An aspartate stood out in the site on this target, a YdgH/BhsA/McbA-like domain-containing protein from Gammaproteobacteria. It lay at the end of a loop, an acidic side chain among mostly uncharged neighbours, and the starting binder, an antibody Fv, was hydrogen bonded to it. All structures and outcomes here came from computer prediction rather than experiment.

Target sequence: MKKLMFGPIVLAAALLSGCATEMSDRASHVQIIDQAQASQYQFVANVTGTSSLSGVSRQTGYQNAIYEALDKAAGIGAQYVVIDPKSSPSYWATGQVVRATAYKNK

Starting Fv: VH: EVQLQESGPGLVKPGGSLSLSCAASGFLFRFSAMSWVRQTPERGLEWVAYIGVSGVAYYAPSTVKGRFTVSRDNAKNTLYLQMNSLTSEDTAVYYCAAGDVVMISYFAYWGQGTLVTVSS VL: DIQMTQSPASLSASVGDRVTITCRASENIKTFLAWYQQKPGKSPKLLVYNANLLQEGVPSRFSGSGSGTDFSLTISSLQPEDFATYYCQHVDYGGYTFGSGTKLEIK

Here is the predicted structure of the unmutated complex.
């Protein structure tokens, strides 16, 4: 049963860039939503994901920071996150920061 | 640069089926919600289907329910729309559209559109 | 279900004019509204999201405003390339509703 569900497929998706980290199993179950959808859910906490990748690696860094934010949200029992609109890949920054608001079912 | 490119046949008879695809590049497809939107001069823009980041699909309730299936292949960065039991009311330009992780519900990126004609 | 009423249906204006297009929702939709531009033969282009946030690459002469039920898109100094049809869109987790469009013609 559980062996057929995950593993290599998730890892293959994460390897689109050479420095990509893996998305954790629990993070894969957190749904990204926008603010319009959040009103039907209960606020849990703010979470932050980070990566030191920048410049030409900024997209990989942004992806890794999203993975960390999702993992942290799952770790506090959240099922949904809203990514802060100011959280976008930056070529010139020294790294990427993804700020998110975590929610759960009421 | 972001690109969305629709494909699929342009002409089908009533009662027939048609499969559309949309190839995507230049953005984090894995984290984007994807949609199909269609347009006619008479009805304007009409949302058809949405598939979220997690693969959960939603459909416009009265026009496409049970006849259309949206799916995605994240390994190929491709969105699909399977359309069955087509009628003349389904004739339209079909667009592939995408949100971003910070604007999931807004259509930040659009394909060029593909004309689907349902006639005998 | 929410209805989006755009006005005017068409509008003629001169280069350099300030133009305002309006959109009214049938009930309070907070700020969950977008504006799109569509030129003949082209796909729609997102201009504004969340009522007043300008999409990257959109000229600063465009701005969105409003909340609740009444929304507007303003072009502060109309340019020849702004000839297009403009659509508002309500975003809801239960569906998406577009306005019927406003055709802007340049004299």
């Amino acid at each position: 049963m559980k062996k057929l569900m995950f593993g290599p497929i998730v890892l293959a998706a994460a390897l689109l860039s050479g420095c990509a980290t893996e998305m954790s199993d629990r993070a894969s179950h957190v749904q990204i939503i926008d603010q319009a959808q959040a009103s039907q859910y209960q606020f849990v906490a703010n979470v932050t994901g980070t990566s030191s990748l920048s410049g030409v690696s900024r997209q990989t860094g942004y992806q890794n920071a999203i993975y960390e934010a999702l993992d942290k949200a799952a770790g506090i029992g959240a099922q949904y996150v809203v990514i802060d609109p100011k959280s976008s890949p930056s070529y010139w920054a020294t790294g990427q920061v993804v700020r998110a608001t975590a929610y759960k079912n009421k | 640069e972001v690109q969305l490119q629709e494909s699929g046949p342009g002409l089908v008879k009533p009662g027939g089926s048609l499969s559309l695809s949309c190839a995507a590049s230049g953005f984090l497809f894995r984290f984007s919600a994807m949609s199909w939107v269609r347009q006619t001069p008479e009805r304007g823009l009409e949302w058809v289907a949405y598939i979220g980041v997690s693969g959960v699909a939603y459909y416009a309730p009265s026009t496409v329910k049970g006849r259309f299936t949206v799916s995605r292949d994240n390994a190929k960065n491709t969105l699909y729309l399977q359309m069955n039991s087509l009628t003349s009311e389904d004739t339209a330009v079909y667009y592939c559209a995408a949100g971003d992780v910070v604007m999931i519900s807004y259509f930040a990126y659009w394909g060029q559109g593909t004309l689907v004609t349902v006639s005998s | 279900d929410i209805q989006m009423t755009q006005s005017p249906a068409s509008l003629s204006a001169s280069v350099g004019d300030r133009v305002t297009i309006t959109c009214r929702a049938s009930e309070n939709i907070k700020t969950f509204l977008a504006w799109y531009q569509q030129k003949p033969g082209k796909s729609p282009k997102l201009l504004v999201y969340n009522a007043n946030l300008l999409q990257e690459g959109v000229p600063s002469r465009f701005s969105g405003s409003g909340s609740g039920t009444d929304f507007s898109l303003t072009i502060s100094s109309l340019q020849p390339e702004d000839f297009a049809t403009y659509y508002c869109q309500h975003v809801d987790y239960g569906g998406y509703t577009f306005g019927s469009g406003t055709k802007l013609e340049i004299k």

Residues were numbered sequentially along each chain. Those marked heavy or light belong to the binder, and all others to the target.

The aspartate, Asp34, bonded to heavy Ser105 in CDR-H3. Nearby, heavy Phe31, Val101 and Ile104 gathered around the target's Ile32, while heavy Val102 rested on Ile83 and Pro85. Light Phe32 and Tyr93 covered the helix running from Gln35 to Gln40. Each candidate was made from, and compared with, the best design so far, called the reference.

## Candidate 1: light Y93W

Light Tyr93, in CDR-L3, lay against the target's Gln37 and Gln40. With tryptophan in its place, the candidate ranked worse. No reliable pose emerged, so new contacts could not be assigned. The broader indole ring may have fitted this polar helix less well than tyrosine did.

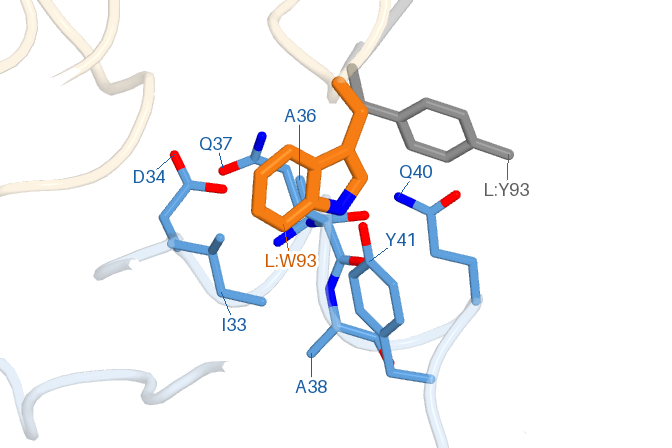
Light Y93W laid onto the earlier pose near the target's Gln37 and Gln40, with the old side chain gray, the new one orange and target residues blue. Only one of the repeated predictions is pictured each time, with dashes for its possible hydrogen bonds; the text goes by what most predictions agree on, which may be fewer bonds.

## Candidate 2: light V91F

Light Val91, also in CDR-L3, only grazed the target's Asp34 and Ala36. Substituting phenylalanine ranked lower, and the complex could not be placed with confidence. A large hydrophobic ring might have crowded the aspartate while offering no partner for its charge.

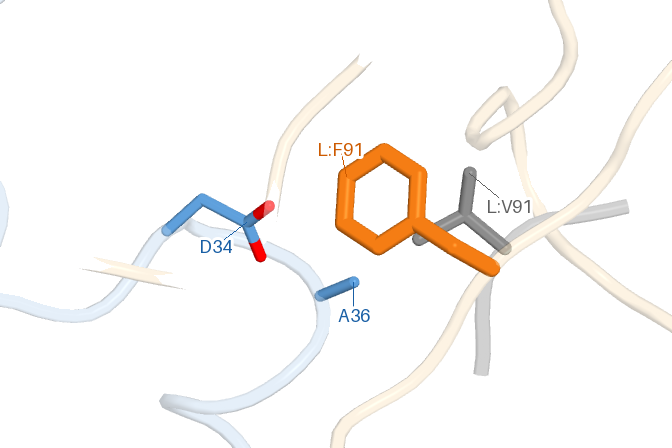
Light V91F laid onto the earlier pose beside the target's Asp34 and Ala36.

## Candidate 3: light F32W and Y93W

Both light-chain rings on the helix became tryptophan: Phe32, which contacted the target's Gln35 and Ala36, and Tyr93, which contacted Gln37 and Gln40. The pair ranked worse, again with an uncertain pose. Because Y93W had already lowered the rank alone, little could be concluded about F32W.

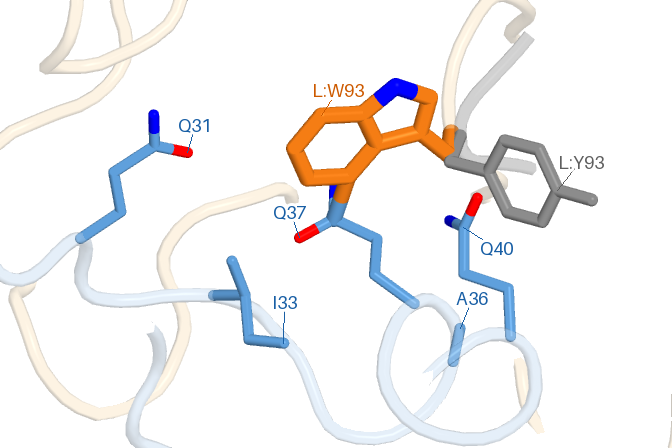
Light Y93W with the target's Gln31, Ile33, Ala36, Gln37 and Gln40.

## Candidate 4: heavy L28A and R30I

In CDR-H1, heavy Leu28 leaned on the target's Tyr62, and heavy Arg30 just reached Met23. Changing them to alanine and isoleucine gave a lower-ranking candidate with no dependable pose. Either the loss of leucine's hydrophobic surface or the loss of arginine's reach and charge could have been responsible. The starting design remained the reference.

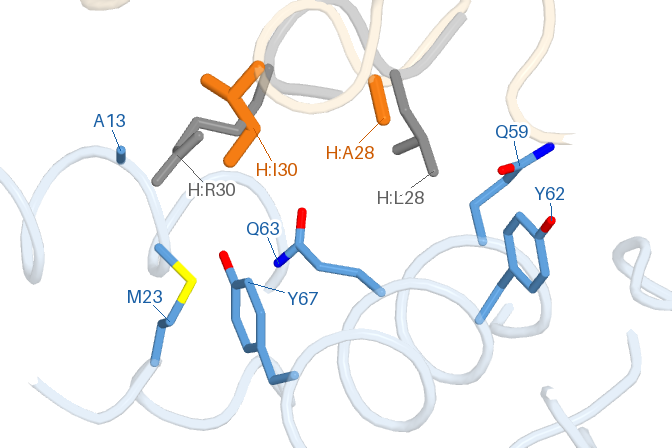
Heavy L28A and R30I laid onto the earlier pose, with the target's Met23, Tyr62, Gln63 and Tyr67.

## Candidate 5: heavy S54A and I104Q

Heavy Ser54, in CDR-H2, made only glancing contact with the target's Gln31, and heavy Ile104, in CDR-H3, sat against Ile32. With alanine and glutamine at these positions, the candidate ranked far better and became the reference.

Heavy Ala54 nestled against the target's His29 and Gln31 and made a backbone hydrogen bond to Gln31, as did heavy Val53. Heavy Gln104 stretched along Ile32 and Ile33 and added a backbone hydrogen bond to Asp34. Heavy Arg30 gained Tyr67, although heavy Val101 left Tyr62. The benefit probably came from gripping both ends of the target's loop, but the two substitutions could not be credited separately.

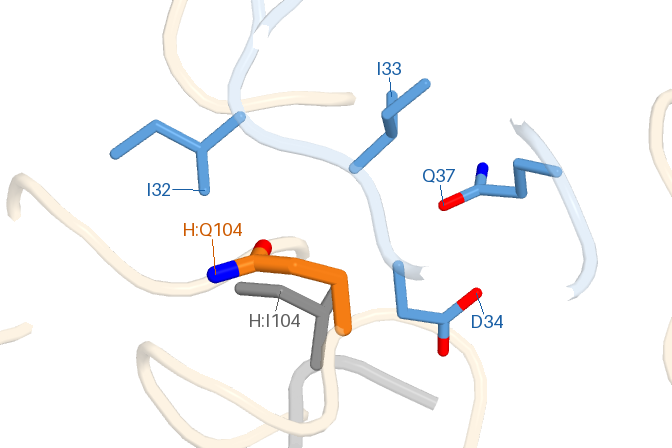
Heavy I104Q with the target's Ile32, Ile33, Asp34 and Gln37.

## Candidate 6: heavy R30Q and M103L

Heavy Arg30, now lying against the target's Tyr67, became glutamine, and heavy Met103, which brushed Asp34, became leucine. This combination ranked lower.

Heavy Gln30 formed a hydrogen bond to the target's Gln63 in place of the Tyr67 contact, while heavy Leu103 stayed peripheral. Heavy Val56 lost Gln31, heavy Val102 lost Ile83, and heavy Ser105 lost a hydrogen bond to Gln37. The new bond apparently did not repay these scattered losses.

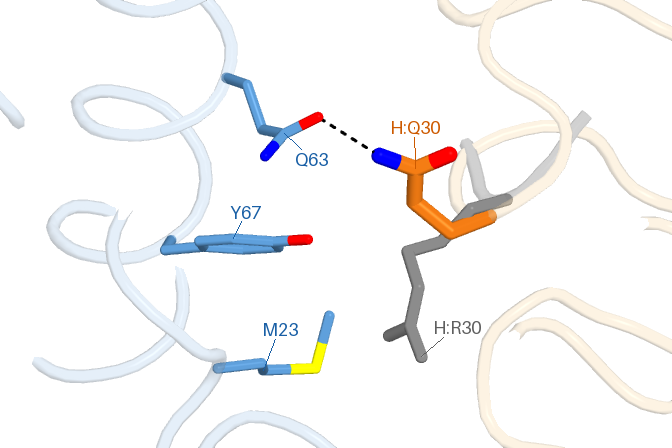
Heavy R30Q with the target's Met23, Gln63 and Tyr67.

## Candidate 7: heavy G52F and M103L

Heavy Gly52, in CDR-H2, scarcely met the target's Gln31. It was changed to phenylalanine, and M103L was repeated at the fringe of Asp34. The candidate ranked higher, and both substitutions were carried forward.

The new ring covered the target's Gln31 and Ile33, plausibly filling space that glycine had left empty. Heavy Gln104 closed on Asp34 and heavy Arg30 moved from Tyr67 to Met23, though heavy Val53 lost its bond to Gln31 and heavy Ala54 its packing there. Heavy Leu103 still made little contact, so the phenylalanine was the likelier contributor, although it was never tested alone.

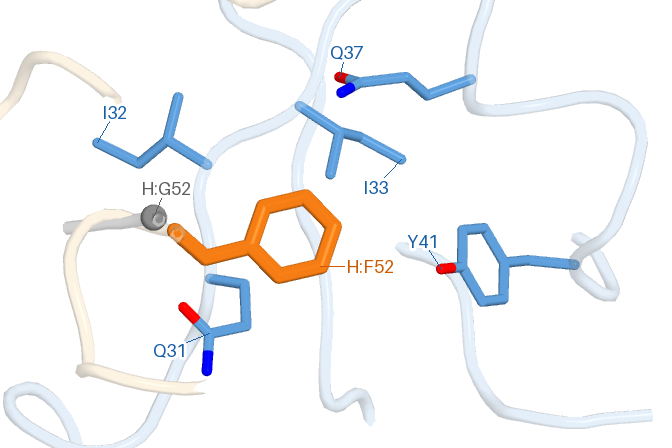
Heavy G52F with the target's Gln31, Ile32, Ile33, Gln37 and Tyr41.

## Candidate 8: heavy F31M

Heavy Phe31, in CDR-H1, bridged the target's Ile32 and the helix bearing Gln63, Ile66 and Tyr67. Replacing it with methionine ranked far worse.

Methionine kept these partners except Gln63. Heavy Arg30, Val53 and Ala54 lost their packing against Met23, Ile32 and His29, respectively, though heavy Val53 regained its bond to Gln31. Hydrophobicity alone seemed insufficient: a flat, rigid ring probably filled this patch and steadied its neighbours better than a flexible chain.

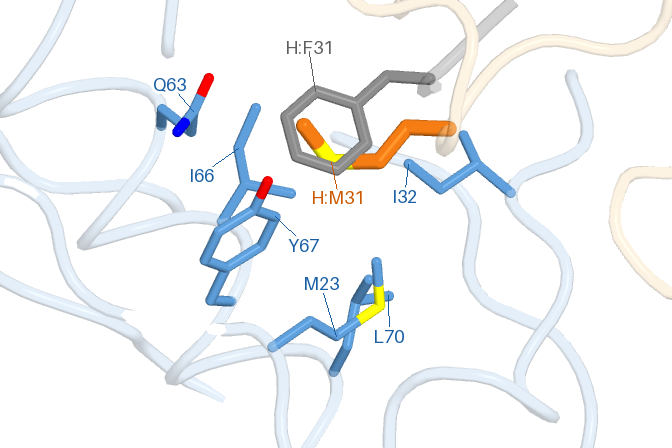
Heavy F31M with the target's Ile32, Gln63, Ile66 and Tyr67.

## Candidate 9: heavy A54G

Heavy Ala54 touched the target's His29 and bonded through its backbone to Gln31. Glycine removed only a methyl group, yet the candidate ranked far lower.

The position lost all stable contact with the target, and heavy Val53 no longer packed against Gln31. Gains elsewhere, including contacts with Gln37, did not compensate. Glycine can make the same backbone bond in principle, so the methyl group probably helped both by touching His29 and by restraining the shape of CDR-H2.

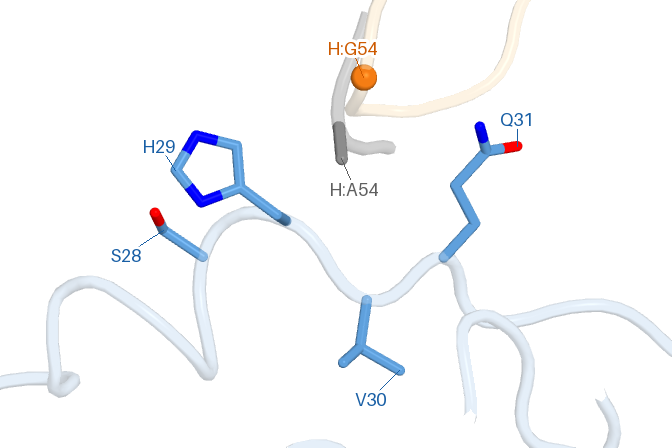
Heavy A54G with the target's Ser28, His29, Val30 and Gln31.

## Candidate 10: heavy V53T

Heavy Val53 rested on the target's Gln31 and Ile32. Threonine has nearly the same shape, with a hydroxyl in place of one methyl group. The substitution ranked better and gave the new reference.

Heavy Thr53 made a backbone hydrogen bond to the target's Gln31, and its side chain bonded to the backbone of Ile32. Heavy Arg30 also recovered Tyr67. The hydroxyl probably satisfied a polar backbone group that valine could only cover; even a hydrophobic residue such as isoleucine offers such partners.

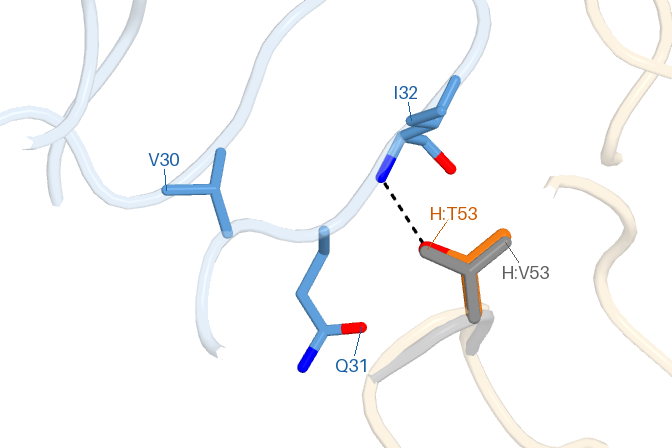
Heavy V53T with the target's Val30, Gln31 and Ile32.

## Candidate 11: heavy S105I and light Y93G

Heavy Ser105 bonded to the target's Asp34 through both backbone and side chain, while light Tyr93 lay on Gln40. Isoleucine and glycine in their places ranked worse.

Heavy Ile105 touched the target's Asp34 and Gln37 without hydrogen bonding, and light Gly93 hardly reached the helix. Light Tyr96 lost its bond to Gln37, and heavy Val102 left Ile83. Covering a carboxylate with hydrocarbon is usually costly, but removing the tyrosine ring could also have explained the decline.

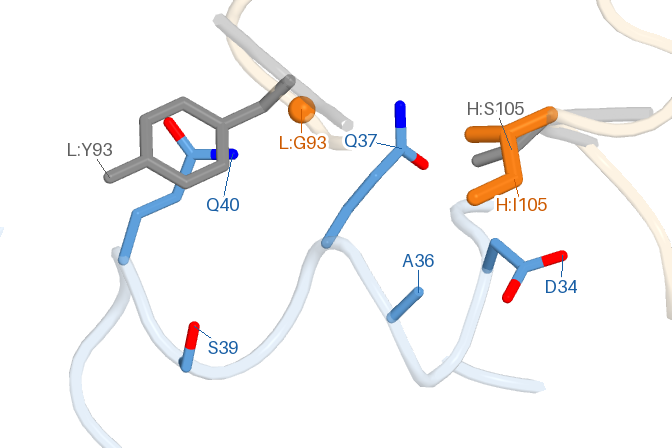
Heavy S105I and light Y93G with the target's Asp34, Ala36, Gln37 and Gln40.

## Candidate 12: heavy V101F and S105Y

Two CDR-H3 residues became aromatic: heavy Val101, by now against the target's Ile83, and heavy Ser105, the partner of Asp34. The result ranked far lower.

The Fv adopted a different pose, with heavy Phe101 on the target's Gln63, Ile66 and Tyr67, and heavy Tyr105 on Pro85, its bonds to Asp34 gone. The earlier arrangement may have lacked room for one or both rings.

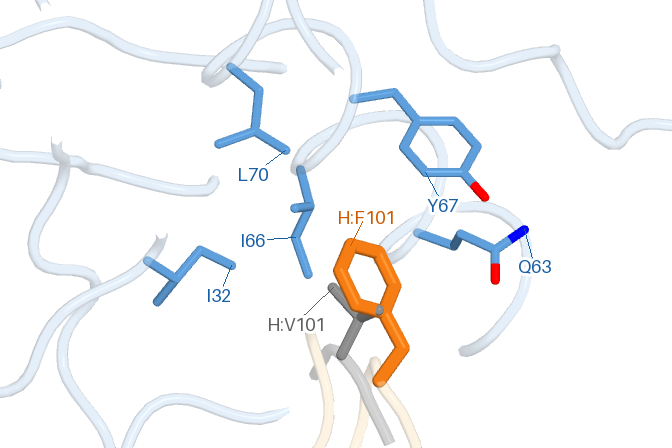
Heavy V101F, with the old binder laid onto the new pose, near the target's Ile32, Gln63, Ile66 and Tyr67.

## Candidate 13: heavy G55H and light Y93L

Heavy Gly55, at the margin of the target's Gln31, became histidine, and light Tyr93, on Gln40, became leucine. Together they ranked far worse.

Heavy His55 reached the target's His29, light Leu93 met Tyr41, and light Asp92 bonded to Gln40. However, heavy Phe52 lost Ile33 and heavy Arg30 lost Met23. The new contacts suggested a shifted fit, perhaps because CDR-H2 needed glycine to turn or because leucine replaced the ring poorly.

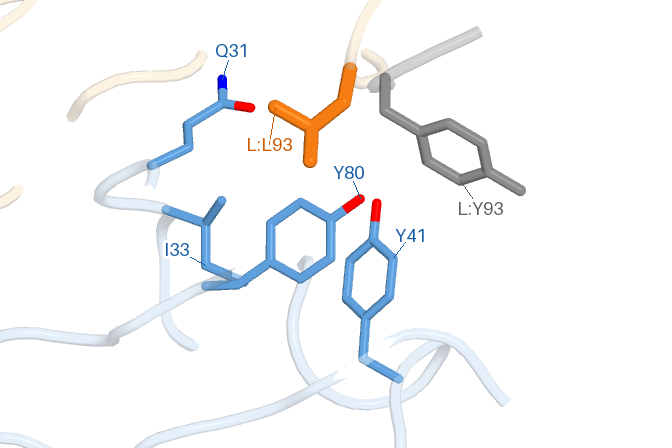
Light Y93L, with the old binder laid onto the new pose, near the target's Gln31, Ile33, Tyr41 and Tyr80.

## Candidate 14: light Y96F

Light Tyr96, in CDR-L3, hydrogen bonded to the target's Gln37. With phenylalanine, which lacks the hydroxyl, the candidate ranked about level with the reference and was not retained.

The position no longer made steady contact, and heavy Arg30 slipped off the target's Tyr67. The lost bond therefore appeared dispensable, possibly because water or other binder residues could satisfy Gln37.

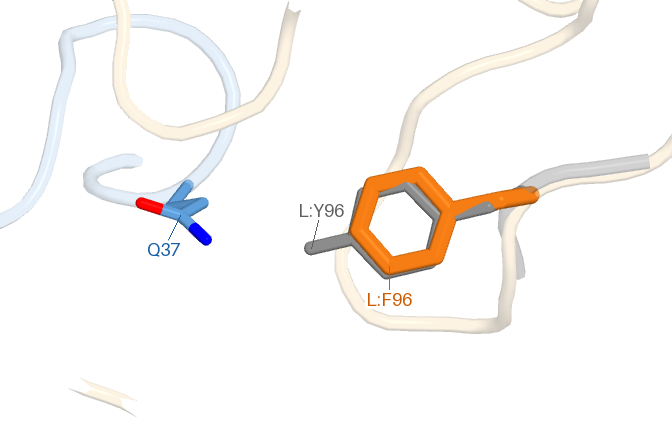
Light Y96F with the target's Gln37.

## Candidate 15: heavy A54I and S105A

Heavy Ala54, against the target's His29 and bonded to Gln31, was enlarged to isoleucine. Heavy Ser105, bonded to Asp34, was trimmed to alanine. This candidate ranked far lower.

Heavy Ile54 touched the target's His29 and Gln31, and heavy Ala105 touched Asp34 and Gln37, but neither kept its hydrogen bonds. Heavy Thr53 also lost its backbone bond to Gln31. The branched side chain may have held CDR-H2 away from the loop while the missing hydroxyl weakened the hold on Asp34; their shares could not be separated.

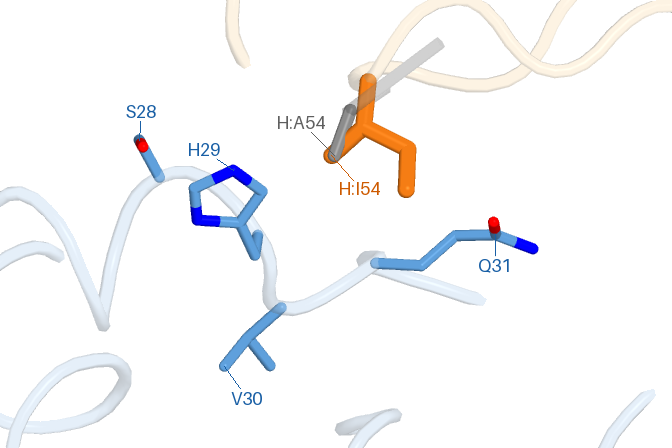
Heavy A54I with the target's Ser28, His29, Val30 and Gln31.

## The final design

Candidate 10 was the best overall, ranking far higher than the start, with a confidently predicted interface. It carried heavy G52F, V53T, S54A, M103L and I104Q, and an unchanged light chain.

Final Fv: VH: EVQLQESGPGLVKPGGSLSLSCAASGFLFRFSAMSWVRQTPERGLEWVAYIFTAGVAYYAPSTVKGRFTVSRDNAKNTLYLQMNSLTSEDTAVYYCAAGDVVLQSYFAYWGQGTLVTVSS VL: DIQMTQSPASLSASVGDRVTITCRASENIKTFLAWYQQKPGKSPKLLVYNANLLQEGVPSRFSGSGSGTDFSLTISSLQPEDFATYYCQHVDYGGYTFGSGTKLEIK

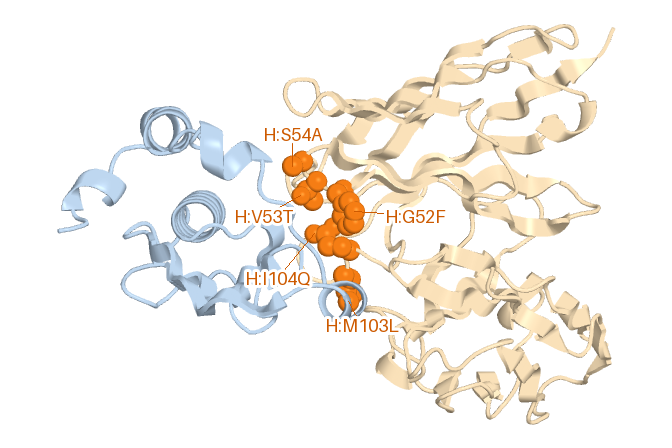
The final complex, with the target pale blue, the binder pale orange and the side chains that differ from the start as orange spheres.

## What the predictions favored

The predictions favored a close fit along the target's loop from Gln31 to Asp34. In CDR-H2, this meant an aromatic ring at heavy 52 over Ile33, threonine at heavy 53 bonding to the target's backbone, and alanine at heavy 54 beside His29. In CDR-H3, it meant glutamine at heavy 104 and serine at heavy 105, both bonding to Asp34, although neither was tested in isolation.

Around that core, the preferred design kept phenylalanine at heavy 31 between the target's Ile32 and Tyr67, arginine at heavy 30, compact valines at heavy 101 and 102 on Ile83, and tyrosine at light 93 on Gln40. The hydroxyl of light Tyr96 mattered little.

The clearest things to avoid were methionine at heavy 31, glycine at heavy 54 and larger rings at light 91 or 93. Combinations that enlarged heavy 54, 55 or 101, or replaced heavy Ser105, also ranked lower. Overall, the predictions favored side chains sized to preserve the hydrogen bonds along the target's loop, with aromatic packing on either side.